# Reshaping a nanobody against a Hyphomicrobiales transcriptional repressor

We begin with a nanobody, numbered sequentially along its chain, modelled against a transcriptional repressor from Hyphomicrobiales.

The target: MPTTAPLSRNNQLVLDRLTQSAGPLSAYELLDALREDGLRAPPQIYRALKWLGEHGLVHKLESANAYVACAHASCCGGERCATSQTVFFLCDGCGGVEELNGSALAKDLAGLSEQIGFAAQGANLEVHGQCAACQAS

The starting binder: EVQLVESGGGLVQAGGSLGLSCSASGLTLSYGSNGWYRQAPGKQREFVARIKSGGSTNYADTVKGRFTISRDNAKNTVYLQMNSLKPEDTAVYYCSSIQRGFQPYWGQGTLVTVSS

Structure prediction before any mutation:
Amino acid sequence: MPTTAPLSRNNQLVLDRLTQSAGPLSAYELLDALREDGLRAPPQIYRALKWLGEHGLVHKLESANAYVACAHASCCGGERCATSQTVFFLCDGCGGVEELNGSALAKDLAGLSEQIGFAAQGANLEVHGQCAACQAS
Amino acid sequence: EVQLVESGGGLVQAGGSLGLSCSASGLTLSYGSNGWYRQAPGKQREFVARIKSGGSTNYADTVKGRFTISRDNAKNTVYLQMNSLKPEDTAVYYCSSIQRGFQPYWGQGTLVTVSS
């Protein structure tokens, strides 16, 4: 059974906004989006993002310097967040994101690591391109 | 049910201005990437302008500096202000929204005719 600790108001607001968004949002974009909800100081946003990240509820996409909510709670609700086993597809046209399970790629990455004797501790897999809608334009 | 409805199209003389709007129901525009596309007779639909979920904007080179996209989140409406219109801008203008998971939605279009 999952432990349902109540999120603080600010943590819930940030998580909800990221969950709704078509694409990743930077801390600045979150601050702007939540201004009417009372989040008007950058430390409020960074504190929420830090807490949510530590609890596996959001991921930072390094290539975009922006955040996404975890699409699968089982993927991001554990001790080691599944960011090393998740592939994010980022559309350079619309700015959207899609998250896919990367378990098939995990075997290939483990094989490559073994070839060079590398003890991998995780990987961030970010794919840039264009979604079908943006290709059609 | 999702619905995007464009309005504001019409006939305008070259050099004039026209404002288009796109009202949404069944979805929240600010969560998505909202855009305007246009299709002239006998041509392929082409990108005009986009405002992303985070608020940043992009423009086609052919309209940059003349057209402005904006969004009013409270009214759930996206706008296209078109200035310095040219006969080449004559087209049916379509509103779009790409939601989470690359889900596209389209309006039915509004005709803009720019007379010389």

Every structure and binding change here comes from computer prediction, not from experiment.

The binder spans two main patches. Its Ser30, Tyr31, Ser53 and Arg100 hydrogen-bond along the target's Arg17 to Ala22. Its Ser33, Arg50, Lys52, Ile98 and Phe102 gather around the target's Cys94, in a loop between two strands.

## Step 1

Serine in place of Gly54 in CDR2, with aspartate in place of Gly101 in CDR3, produces a large predicted loss in binding. Gly54 skims the target's Leu25 and Glu29, and Gly101 its Val97 and Glu98. The variant cannot be placed reliably; perhaps the aspartate repels that Glu98.

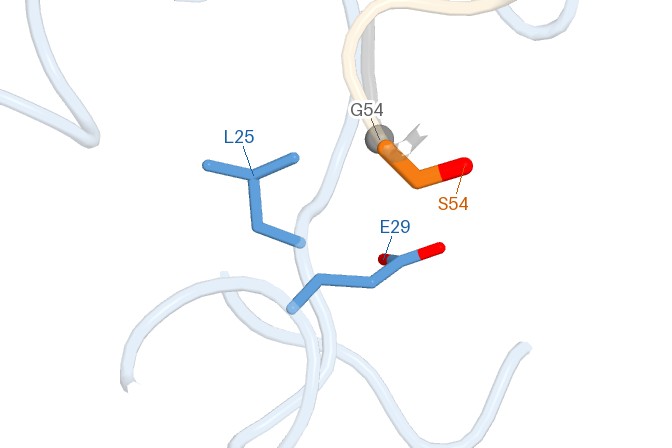
Serine in place of Gly54, laid onto the earlier pose near the target's Leu25 and Glu29, with old side chains gray, new ones orange and target residues blue. Dashes in these pictures mark polar contacts in a single prediction; only those that persist from model to model count as bonds in the text.

## Step 2

With alanine in place of Gly32, proline in place of Lys52 and tryptophan in place of Phe102, computed affinity falls sharply. No convincing complex emerges. The binder's Phe102 normally nestles among the target's Cys91, Cys94, Gly96, Val97, Glu98 and Cys131, where a larger ring may not fit.

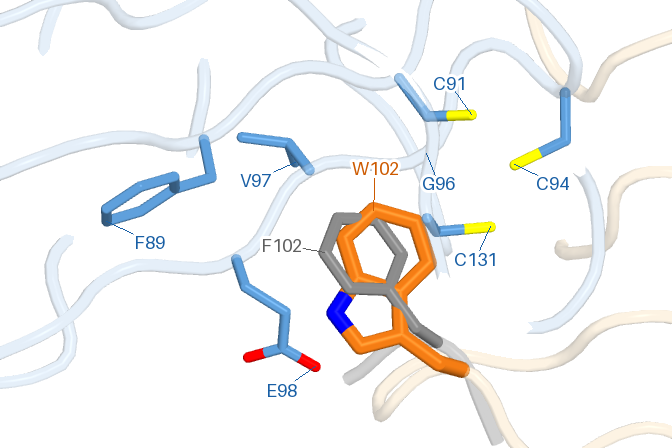
Tryptophan in place of Phe102, amid target residues including Cys91, Val97 and Cys131.

## Step 3

The model flags arginine in place of Lys52 and asparagine in place of Pro104 for an affinity gain. The lysine lies against the target's Cys94 and Gly95; arginine keeps Cys94 and hydrogen-bonds to the Gly93 backbone, plausibly helped by its longer reach. Asparagine rests on the target's Ala133, which proline only brushes. This becomes the current lead.

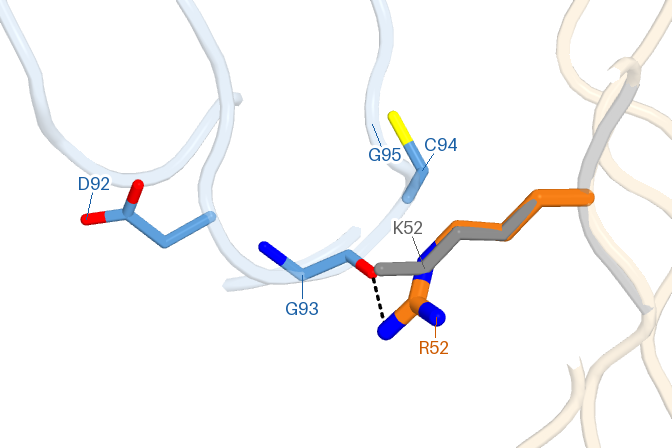
Arginine in place of Lys52, beside the target's Asp92 to Gly95.

## Step 4

Carrying tryptophan in place of Tyr31 and glycine in place of Ser53, the binder is predicted to bind less well than the current lead. Tryptophan keeps a backbone bond to the target's Ala22, but loses tyrosine's packing on Arg17 and hydrogen bond to Gln20. Glycine gives up serine's bond to the target's Ser21.

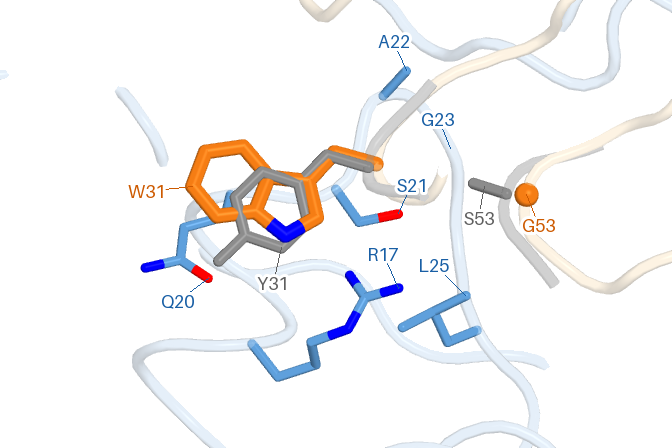
Tryptophan in place of Tyr31 and glycine in place of Ser53, near the target's Arg17, Gln20 and Ser21.

## Step 5

Tryptophan in place of Tyr31, valine in place of Gly32 and histidine in place of Ile98 bring a steep drop in modelled binding. The pose becomes uncertain. Ile98 sits against the target's Cys94 and Ala133, which may suit a polar ring poorly.

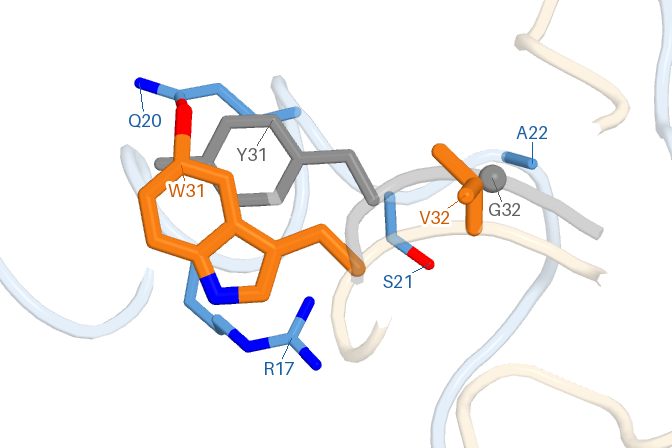
Tryptophan in place of Tyr31 and valine in place of Gly32, by the target's Gln20 and Ala22.

## Step 6

With threonine in place of Gly32, alanine in place of Ser53 and tryptophan in place of Gly54, predicted affinity decreases greatly. Tryptophan spreads over the target's Arg17, Leu25, Glu29 and Ala33, while threonine adds little. Alanine loses the bond to the target's Ser21, and the binder's Arg100 switches a bond from Thr19 to Ala69. These mixed changes do not explain so large a fall.

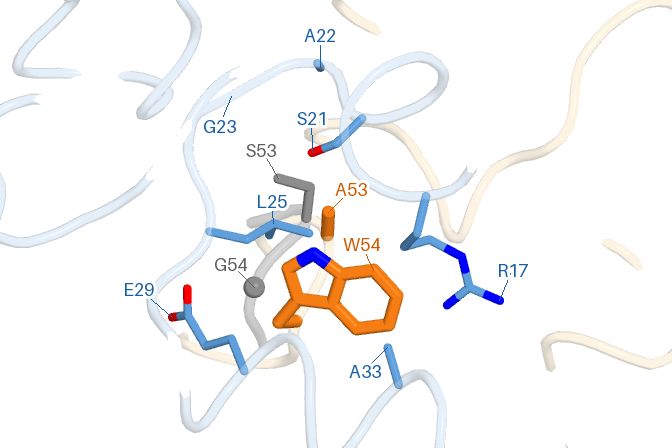
Tryptophan in place of Gly54 and alanine in place of Ser53, near the target's Ser21, Leu25 and Glu29.

## Step 7

For aspartate in place of Ser53 and arginine in place of Phe102, the forecast is a major affinity loss. The model finds no dependable pose. Charges replace both the hydroxyl bonded to the target's Ser21 and the ring among its cysteines, and burying either could be costly.

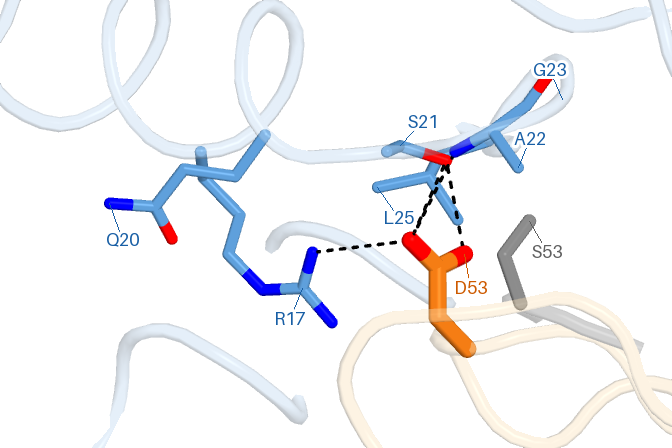
Aspartate in place of Ser53, near the target's Ser21 and Gly23.

## Step 8

Bearing alanine in place of Tyr31, lysine in place of Arg52 and arginine in place of Asn104, the binder is severely impaired in computed binding. Its placement is unresolved. The replaced side chains engage the target's Gln20, Gly93 and Ala133 respectively, so several supports may go at once.

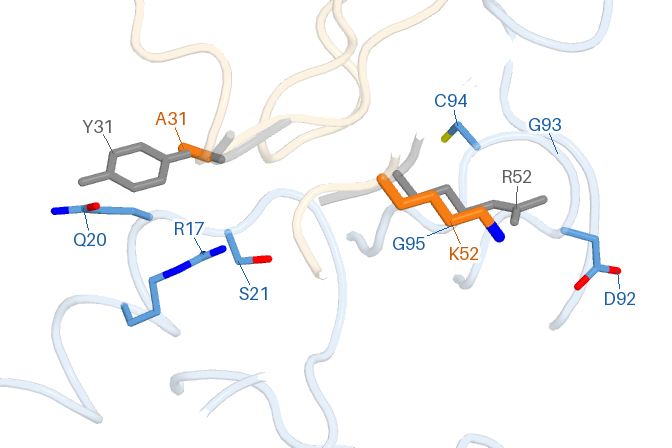
Alanine in place of Tyr31 and lysine in place of Arg52, with the target's Gln20 and Gly93.

## Step 9

Leucine in place of Arg52 and glycine in place of Arg100 produce a heavy loss in predicted binding. No trustworthy pose remains. The arginines bond to the target's backbone, the first at Gly93 and the second at Thr19 and Ser21, and neither replacement has a side-chain donor.

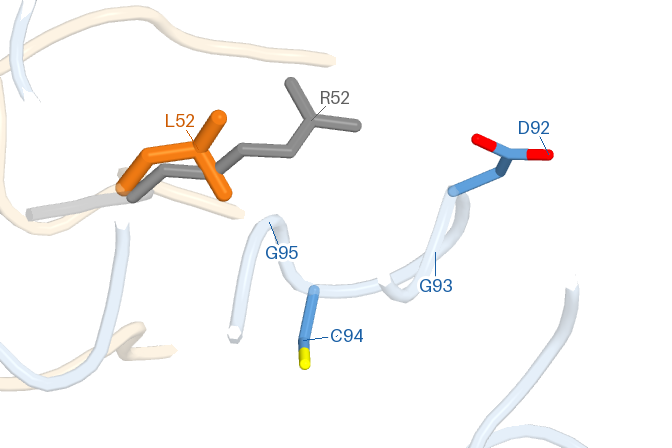
Leucine in place of Arg52, beside the target's Gly93 and Cys94.

## Step 10

With histidine in place of Gly101 and alanine in place of Asn104, modelled affinity increases. Where glycine only grazes the target's Glu98, histidine packs against it and forms a hydrogen bond, a natural pairing with an acid. Alanine loosens contact with the target's Ala133, so histidine seems the likelier contributor. Both enter the current lead.

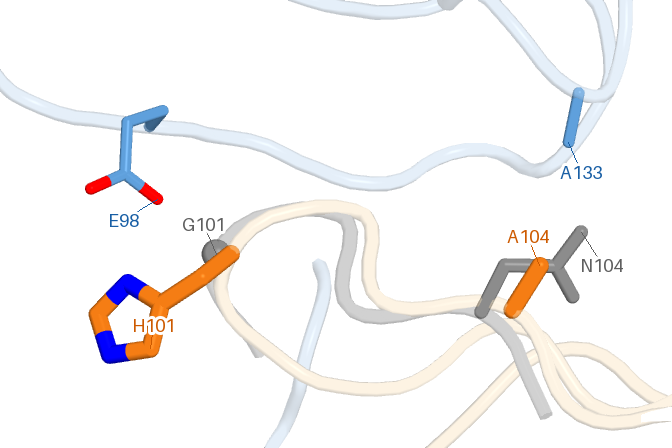
Histidine in place of Gly101 and alanine in place of Asn104, with the target's Glu98 and Ala133.

## Step 11

For methionine in place of Arg50, valine in place of Ser53 and histidine in place of Arg100, the prediction is an affinity gain. Methionine trades a bond to the target's Gly93 for packing on Cys94. Valine gives up the Ser21 bond but touches the target's Ala22, Gly23 and Gly95, its backbone bonding to Cys94, so it bridges both patches. Histidine extends arginine's hold on the target's Thr19 backbone to those of Gln20 and Ser21. All three join the current lead.

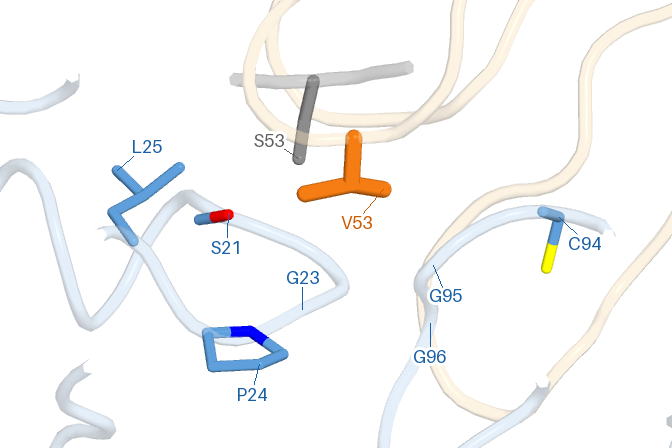
Valine in place of Ser53, between the target's Gly23 and Cys94.

## Step 12

Carrying alanine in place of Tyr31 and serine in place of Val53, the binder is expected to bind more weakly. Alanine loses packing on the target's Arg17 and the bond to Gln20. Serine bonds to the target's Arg17 and Ser21 but abandons the bridge to Cys94, and the binder's His100 loses its Ser21 bond.

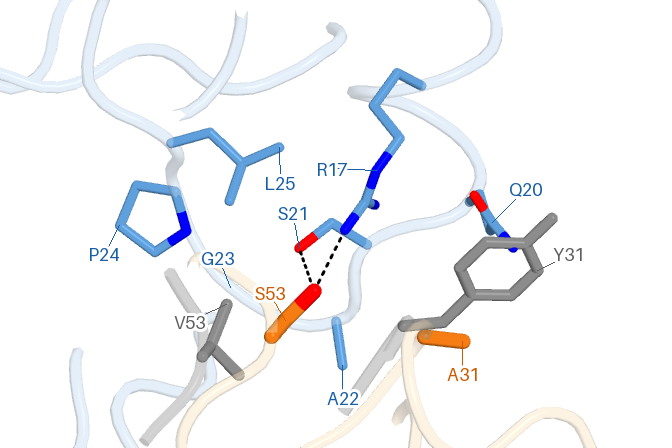
Serine in place of Val53 and alanine in place of Tyr31, along the target's Arg17 to Leu25.

## Step 13

Tyrosine in place of Gly32 and isoleucine in place of Gly54 cause a large computed loss in binding. No reliable complex forms in the model. These glycines hardly meet the target, at Ala22 and at Leu25 and Glu29, so their value may lie in allowing particular loop shapes.

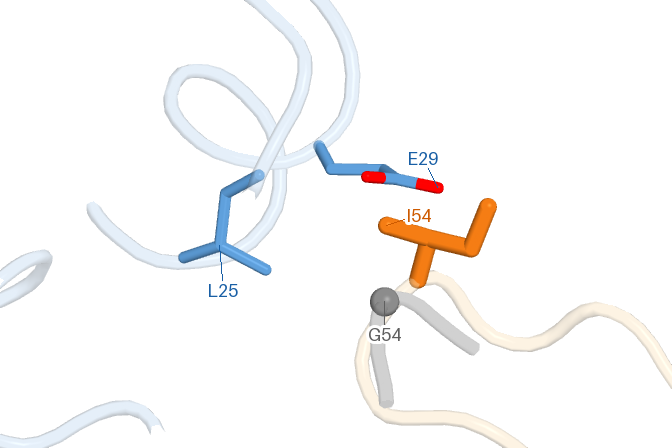
Isoleucine in place of Gly54, laid onto the earlier pose near the target's Leu25 and Glu29.

## Step 14

With alanine in place of Tyr31 and tyrosine in place of Arg52, predicted affinity decreases. The new tyrosine preserves the bond to the target's Gly93, but alanine again forfeits the Arg17 packing and Gln20 bond. Despite small gains elsewhere, the binder's Val53 also loses its bridge to Cys94.

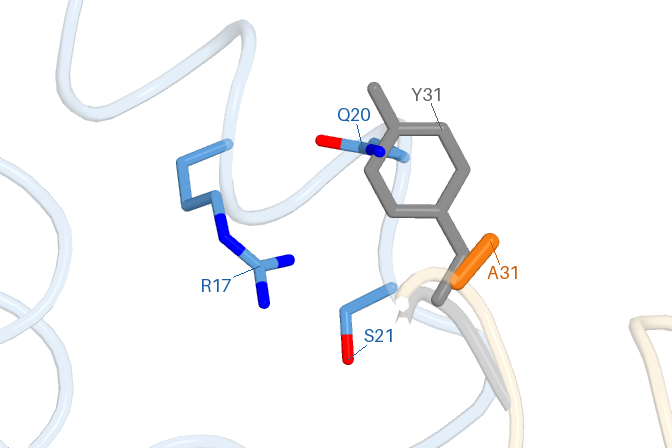
Alanine in place of Tyr31, by the target's Arg17, Gln20 and Ser21.

## Step 15

The model flags phenylalanine in place of Ser33 and lysine in place of Phe102 for a severe affinity loss. It settles on no clear pose. Both original residues touch the target's Cys94, so crowding at one position and charge at the other are plausible causes.

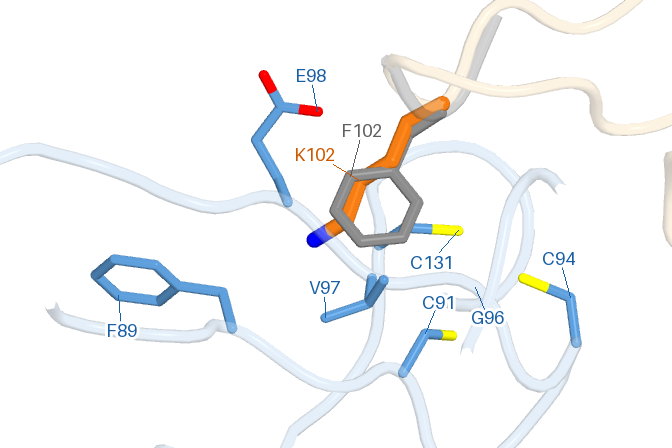
Lysine in place of Phe102, laid onto the earlier pose among the target's Cys91, Cys94 and Cys131.

## Step 16

Carrying methionine in place of Tyr31 and lysine in place of Ser33, the binder fares far worse in predicted binding. Its position is undetermined. Methionine lacks tyrosine's hydroxyl, and lysine may be too large for serine's spot against the target's Cys94.

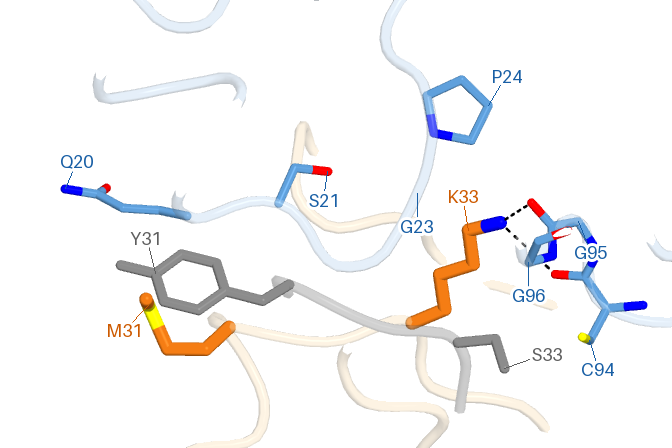
Methionine in place of Tyr31 and lysine in place of Ser33, near the target's Gln20 and Cys94.

## Step 17

Leucine in place of Tyr31 and phenylalanine in place of His100 produce a large loss in modelled binding. Leucine drops the target's Arg17 and the Gln20 bond. Phenylalanine covers the same residues as histidine but makes none of its hydrogen bonds, suggesting that shape alone is insufficient. The binder's Val53 also slips away from Cys94.

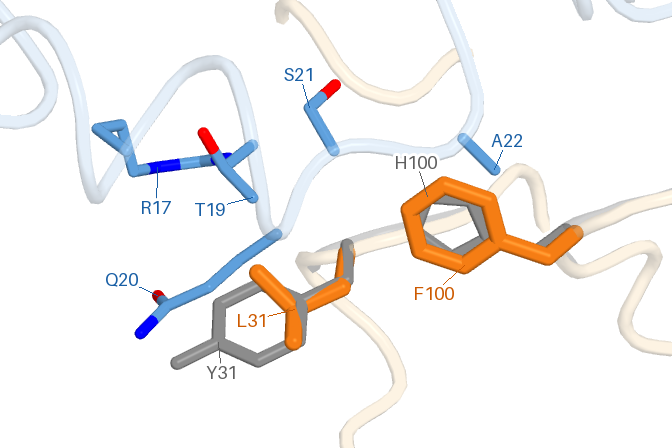
Phenylalanine in place of His100 and leucine in place of Tyr31, along the target's Arg17 to Ala22.

## What this target wants

The best design comes from step 11. It has a confidently modelled interface and far better predicted binding than the start, and carries Met50, Arg52, Val53, His100, His101 and Ala104.

Its sequence: EVQLVESGGGLVQAGGSLGLSCSASGLTLSYGSNGWYRQAPGKQREFVAMIRVGGSTNYADTVKGRFTISRDNAKNTVYLQMNSLKPEDTAVYYCSSIQHHFQAYWGQGTLVTVSS

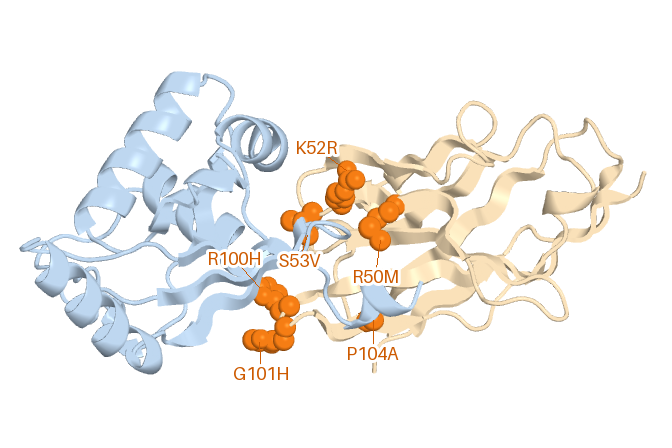
The final complex, target pale blue and binder pale orange, with side chains that differ from the start as orange spheres.

Substitutions always come in groups, so individual roles are inferences. Along the target's Arg17 to Ala22, the predictions favor rings that also hydrogen-bond: the binder's Tyr31 and His100. Around the target's Cys94, they favor nonpolar packing from Met50, Val53, Ile98 and Phe102, with a small Ser33 alongside. Donors complete the interface, with the binder's Arg52 meeting the target's Gly93 backbone and His101 meeting its Glu98.

The predictions argue against replacing the binder's Tyr31 or Phe102, enlarging Ser33, removing the donors at 52 and 100, or putting an acid at 101. They also favor leaving its Gly32 and Gly54 alone, since every variant that gives either a side chain fares much worse.